The target is a bacterial putative Se/S carrier protein-like domain-containing protein.

Target sequence: MTGKPDYLIALFNSVSHVIRAERILNGQGIPHKIVPVPKHISSDCGVCIRFLPEYRDQIIQKLEGKTEIIEIREL

Starting nanobody, numbered sequentially along the chain: DVQLVESGGGLVNPGGSLRLSCAASGRTSRIYAMGWFRQAPGKEREFVVAIRSRGNTNDAVSLEGRFTISRDNAKNTVYLQINSLRPEDTAVYYCASTLIYRRNGAYNEEYYQYWGQGTLVTVSS

Predicted complex (target, then binder):
Amino acid sequence: MTGKPDYLIALFNSVSHVIRAERILNGQGIPHKIVPVPKHISSDCGVCIRFLPEYRDQIIQKLEGKTEIIEIREL
Amino acid sequence: DVQLVESGGGLVNPGGSLRLSCAASGRTSRIYAMGWFRQAPGKEREFVVAIRSRGNTNDAVSLEGRFTISRDNAKNTVYLQINSLRPEDTAVYYCASTLIYRRNGAYNEEYYQYWGQGTLVTVSS
């Protein structure tokens, strides 16, 4: 049963980077959610930002130069 | 899973031009970046050029101006245009793609998840 939408996650170096990213995305009205990093993914930070793929390019563009995204990958 | 097929390699004279093609199939709508790498005999594979998705537009990155990349989204195909060919350009050229975004990842072959078989370019004298 594959009833869940395909999500992407953005990984960051620290919780402070995640919080800064969330503030920017909220200000732009871009749908997202802070979620725990999945166990199979190695990360310095235990949380990441989850979002639908249609927002990927917009998120990259809006965060560029403001808070560094380490990686975006499939959940 | 993305499948990549290169074409357009061959024998060319110095100073000439060549256009390589890379057709993508499979989960092509999720591709973030496509690029070209090359490997000359006895050398490590090296970055040539890449193109990244930027919404409805594309952003190309090249280390050298003789190499340009373009995309035809309707055909899920990228092209590498090589101008002013030199004997040093003789190499197997590989197309590569990735669904993963990483800042400054385009230059690193570890970033790319899917690779074509390669197409040989030979520049004679």

All structures and binding effects here are computed rather than measured.

Problem: What is the likely effect of S53N/Y101L on the starting design, the first reference?

Solution: Likely a large loss in binding. In the reference, binder S53 hydrogen-bonds to target D57, while binder Y101 in CDR3 rests against target I60, I69 and I72 and bonds backbone to backbone with I72. The variant cannot be placed reliably. Leucine may cover those isoleucines less well than an aromatic ring, but the edits are not separated.

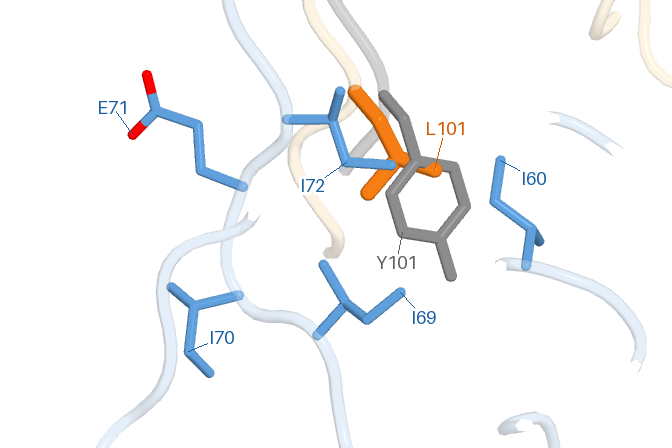
Y101L beside target I60 and I69 to I72, with the old side chain gray, the new one orange and target residues blue. Each close-up shows one of several predicted models, with close polar atoms joined by dashes; only those that persist from model to model count as bonds in the text.

Problem: Does S53R/G55R/I100V make this a weaker binder?

Solution: Yes, it is predicted to be weaker. In CDR2, binder R53 forms a salt bridge with target D57 but approaches the positive target R56, and binder R55 only grazes the surface. Binder V100 keeps target E71 and adds target R73. Charge repulsion may offset the new contacts.

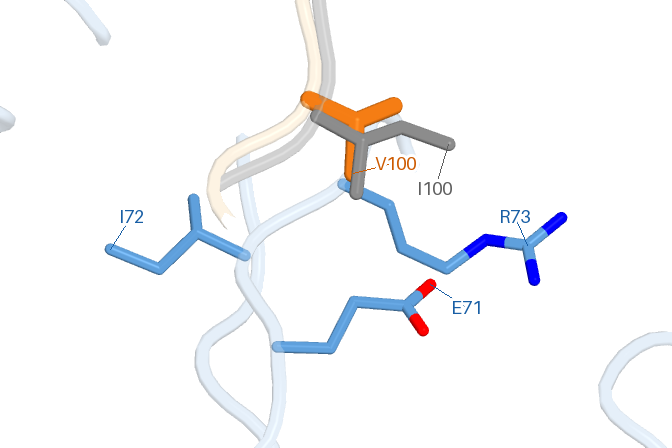
I100V beside target E71, I72 and R73.

Problem: Does G55R/I100N impair binding?

Solution: Yes, modelled binding is impaired. Binder R55 hardly reaches target D57, and binder position 100 shifts from target E71 to R73. A new backbone hydrogen bond between binder R103 and target I70 does not rescue the variant. Either edit could be responsible.

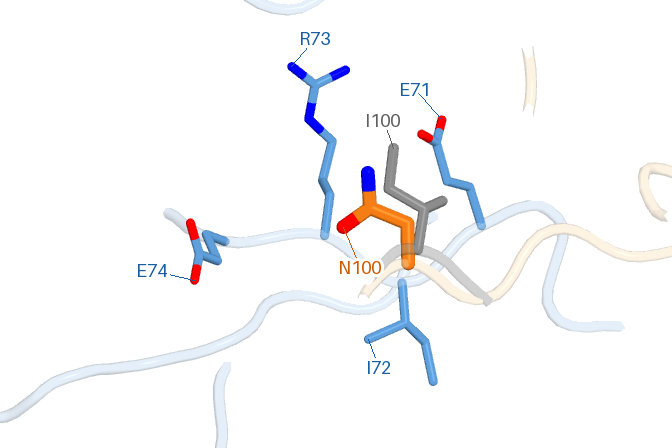
I100N beside target E71 to E74.

Problem: Does S29D improve binding?

Solution: Yes, in the prediction, and this variant becomes the reference. Neither residue at this CDR1 position holds a steady target contact, although binder S53 gains a hydrogen bond to target R56. The local contacts do not explain the gain.

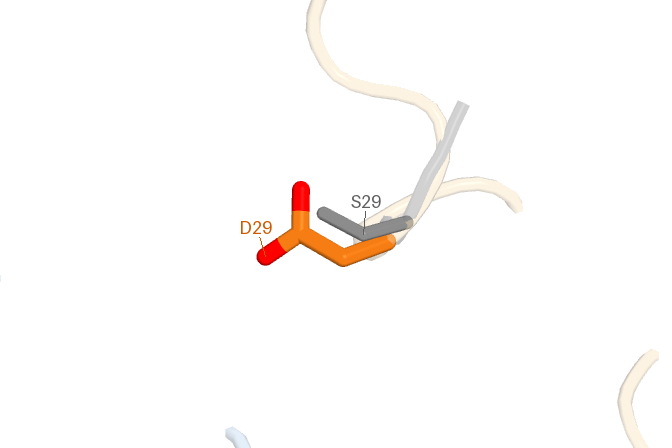
S29D, with no target residue close enough to draw.

Problem: Does I31M/Y32W make the nanobody bind better?

Solution: No, it is predicted to bind far worse. In CDR1, the backbone of binder M31 hydrogen-bonds to target R56, and binder W32 lies against target R56 and I60 as tyrosine does. No lost contact accounts for the drop; the larger ring may fit poorly, but it is not tested alone.

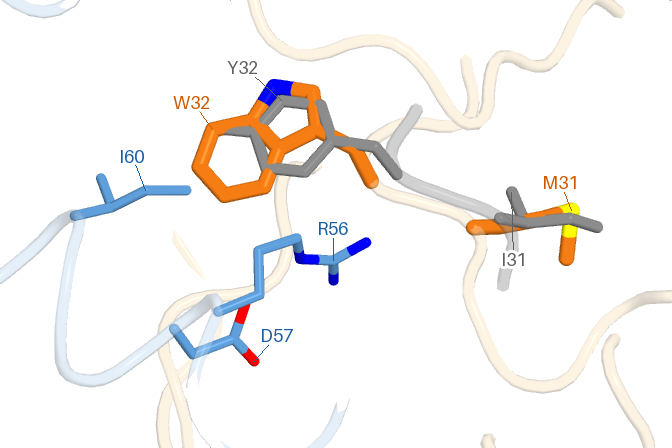
I31M/Y32W beside target R56, D57 and I60.

Problem: What is the likely effect of Y32R?

Solution: Likely a large loss in binding, with no dependable bound arrangement. The edit removes the ring that covers target R56 and I60. It would also put a positive charge near that arginine, plausibly adding repulsion to poorer packing.

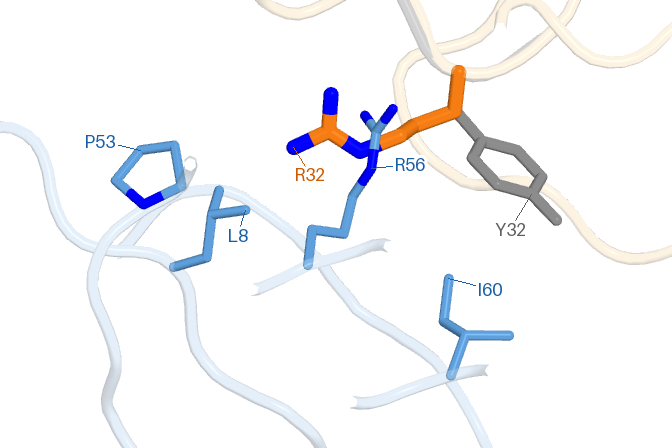
Y32R laid onto the earlier design's pose, beside target L8, P53, R56 and I60.

Problem: Might R27W/G55L make this a weaker binder?

Solution: It is predicted to be stronger, in fact, and becomes the reference. Binder position 27 in CDR1 trades a salt bridge with target E74 for packing against target K4 and P5, while binder L55 settles on target D57 and Q61.

Binder D29 now pairs with target K4. Binder R30 gains target K4 and the P5 backbone but loses target D6, and binder S53 loses target R56. Tryptophan suits a proline ring and a lysine's hydrocarbon stem, so it may anchor CDR1 here, though neither edit is isolated.

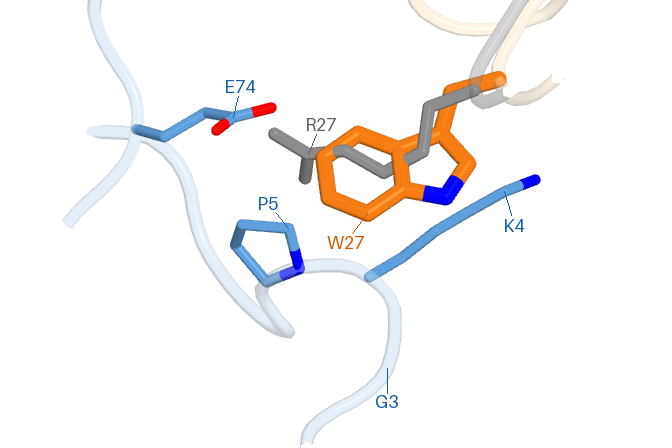
R27W beside target G3, K4, P5 and E74.

Problem: Does R30G/L55K/I100Y impair binding?

Solution: Yes, computed binding is severely impaired. Binder G30 keeps its backbone bond to target R56 but gives up target K4, P5, P53 and E74. Binder K55 loses leucine's packing, and the salt bridges of binder D29 and R54 disappear. New contacts, including binder Y100 against target I72 to E74, apparently cannot repay these losses.

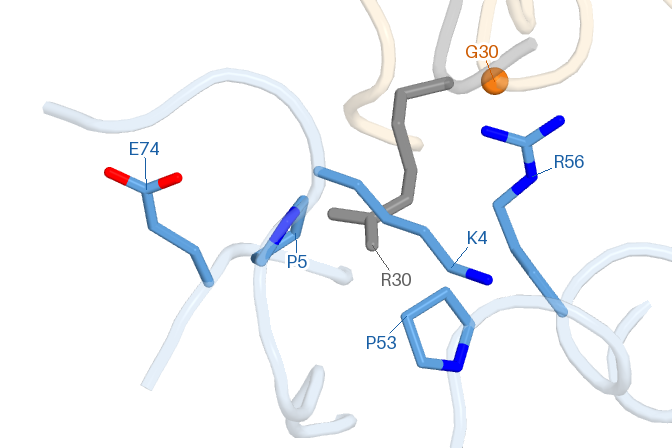
R30G beside target K4, P5, P53, R56 and E74.

Problem: Does D29E/S53H improve binding?

Solution: No, predicted binding is far worse. Binder E29 loses the salt bridge to target K4, binder H53 loses the hydrogen bond to target D57, and binder W27 and R30 both release target P5. Short side chains may suit these positions, since even preserving the charge at 29 does not preserve the pairing here.

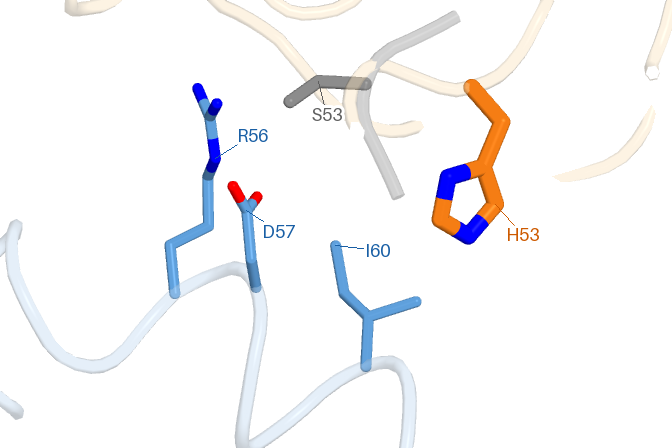
S53H beside target R56, D57 and I60.

Problem: Does the nanobody bind better with L55I/I100F?

Solution: No, it is expected to bind much worse. Binder I55 loses target D57 and Q61. Binder F100 leaves target E71 for I72, R73 and E74, much as tyrosine does. An aromatic ring here may disturb how CDR3 sits, but both examples include other edits.

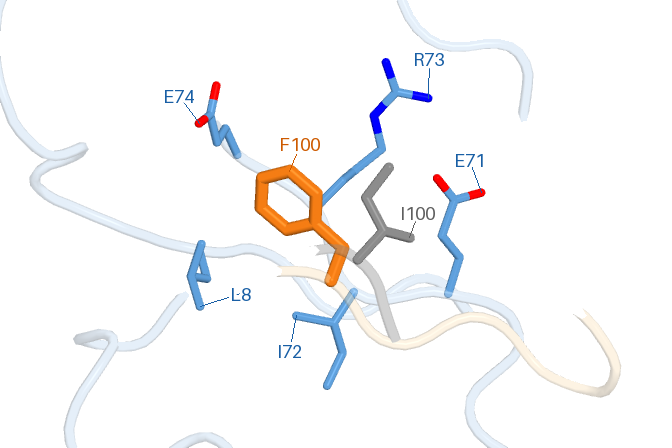
I100F beside target L8 and E71 to E74.

Problem: What is the likely effect of I31Q/R103V?

Solution: Likely a large loss in binding. Binder Q31 retains the backbone bond to target R56, and binder V103 in CDR3 presses against target E68. Binder L99 and Q113 gain target E74, while binder R30 loses its packing with target K4. Removing a positive charge near E68 may matter, but the contacts give no clear explanation.

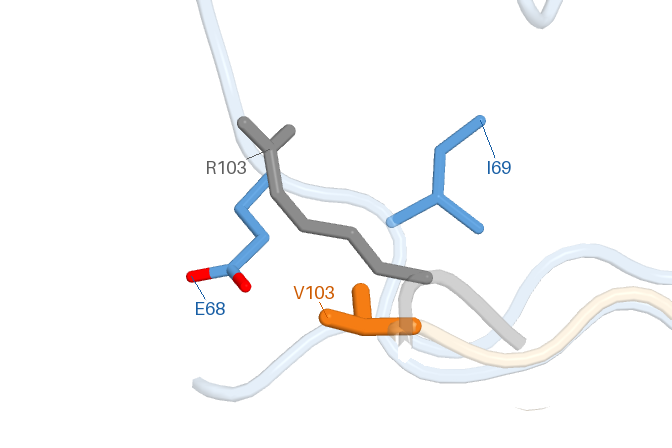
R103V beside target E68 and I69.

Problem: Would R54G/L55G/E109A make this a weaker binder?

Solution: No, it is modelled as stronger and becomes the reference. The CDR2 glycines surrender a salt bridge to target E64 and packing with target D57 and Q61. Binder position 109 in CDR3 has no lasting contact before or after. Binder S53 regains target R56, while binder R102 loses packing with target E71. A more flexible CDR2 might seat S53 better, but the contacts do not settle the cause.

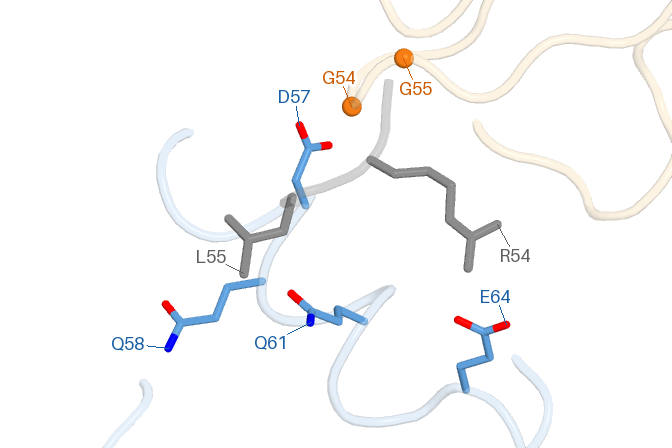
R54G/L55G beside target D57, Q58, Q61 and E64.

Problem: Does S53M/Y101R impair binding?

Solution: Yes, predicted binding falls sharply, and no reliable complex emerges. Methionine cannot reproduce serine's hydrogen bonds to target R56 and D57, and arginine brings charge to the patch formed by target I60, I69 and I72. Either mismatch could contribute.

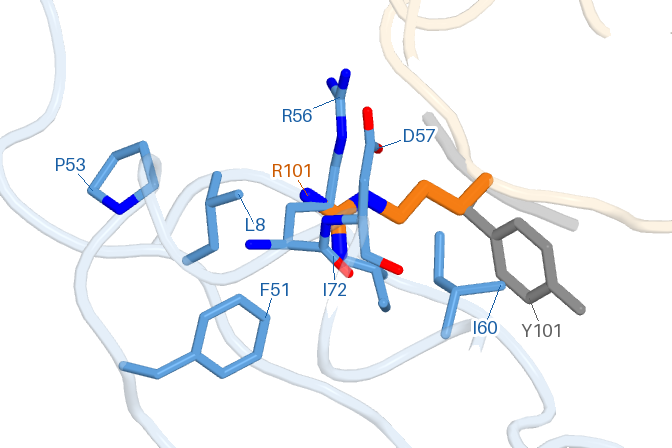
Y101R laid onto the earlier design's pose, with target residues including R56, I60 and I72.

Problem: Does Y32T improve binding?

Solution: No, computed binding is far worse, and the binder's placement becomes uncertain. Threonine is probably too short to span target R56 and I60. Together with the arginine and tryptophan variants, this suggests a preference for tyrosine's particular size and shape.

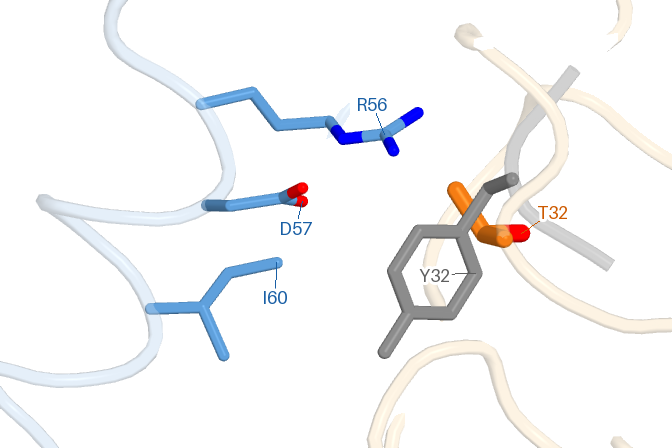
Y32T beside target R56, D57 and I60.

Problem: Does R30K make the nanobody bind better?

Solution: No, it is predicted to bind far worse. Binder K30 forms salt bridges with target D6 and E74 but loses arginine's contacts with target K4, P5 and P53. Binder W27 also comes away from target G3, K4 and P5. Arginine's flat, hydrogen-bonding tip seems to organize CDR1 in a way that charge alone cannot.

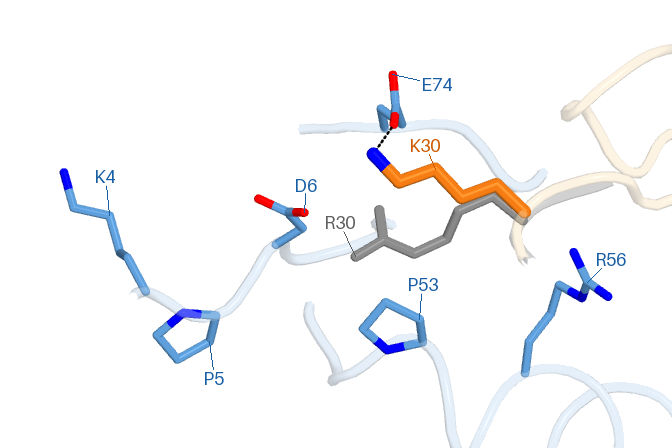
R30K beside target K4, P5, D6, P53, R56 and E74.

Problem: What is the likely effect of I100V/Y101I?

Solution: Likely a large loss in binding, with no trustworthy placement. In the reference, binder I100 meets target E71, and binder Y101 covers target I60, I69, E71 and I72. An earlier variant containing I100V still docks, so losing the aromatic ring is the likelier cause.

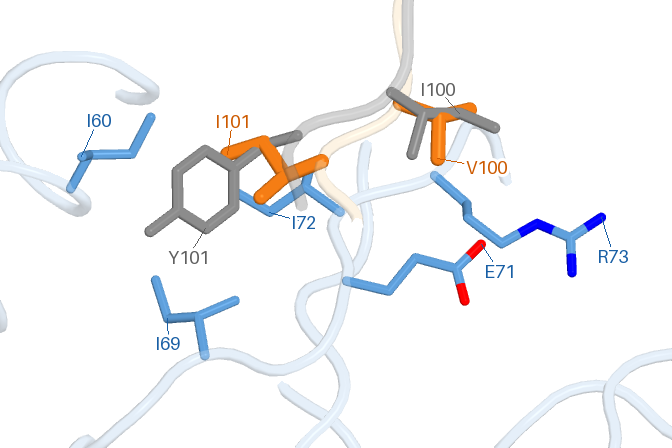
I100V/Y101I beside target I60, I69, E71, I72 and R73.

The best design overall carries R27W/S29D/R54G/E109A, with position 55 back to glycine. It is predicted to bind far better than the start, with a confidently modelled interface.

Final sequence: DVQLVESGGGLVNPGGSLRLSCAASGWTDRIYAMGWFRQAPGKEREFVVAIRSGGNTNDAVSLEGRFTISRDNAKNTVYLQINSLRPEDTAVYYCASTLIYRRNGAYNAEYYQYWGQGTLVTVSS

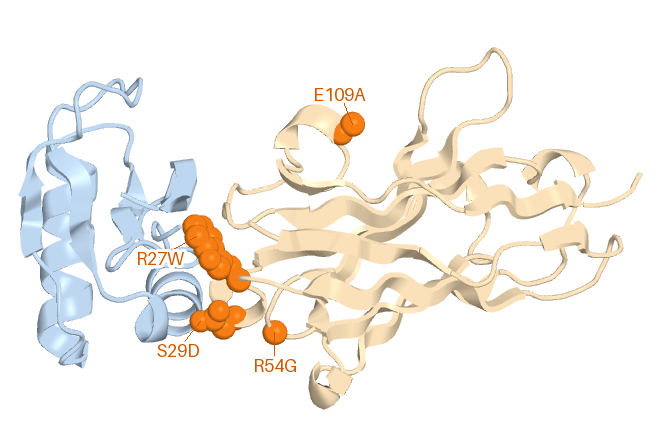
The final complex, with the target pale blue, the binder pale orange and side chains that differ from the start as orange spheres.

For this target, the predictions favor two binder tyrosines: Y32 against target R56 and I60, and Y101 over the target's isoleucine patch, backbone bonded to I72. In CDR1 they favor aromatic W27, short acidic D29 and arginine at 30, gathered around target K4 and P5. They also favor a small hydrogen-bonding serine at binder 53 beside target R56 and D57, with aliphatic binder I100 and positive R102 at target E71.

The predictions argue against replacing either tyrosine or swapping R30 for lysine. More tentatively, since those edits come in combinations, they discourage enlarging binder 53 or placing an aromatic ring at 100. Extra salt bridges alone are a poor guide to predicted binding.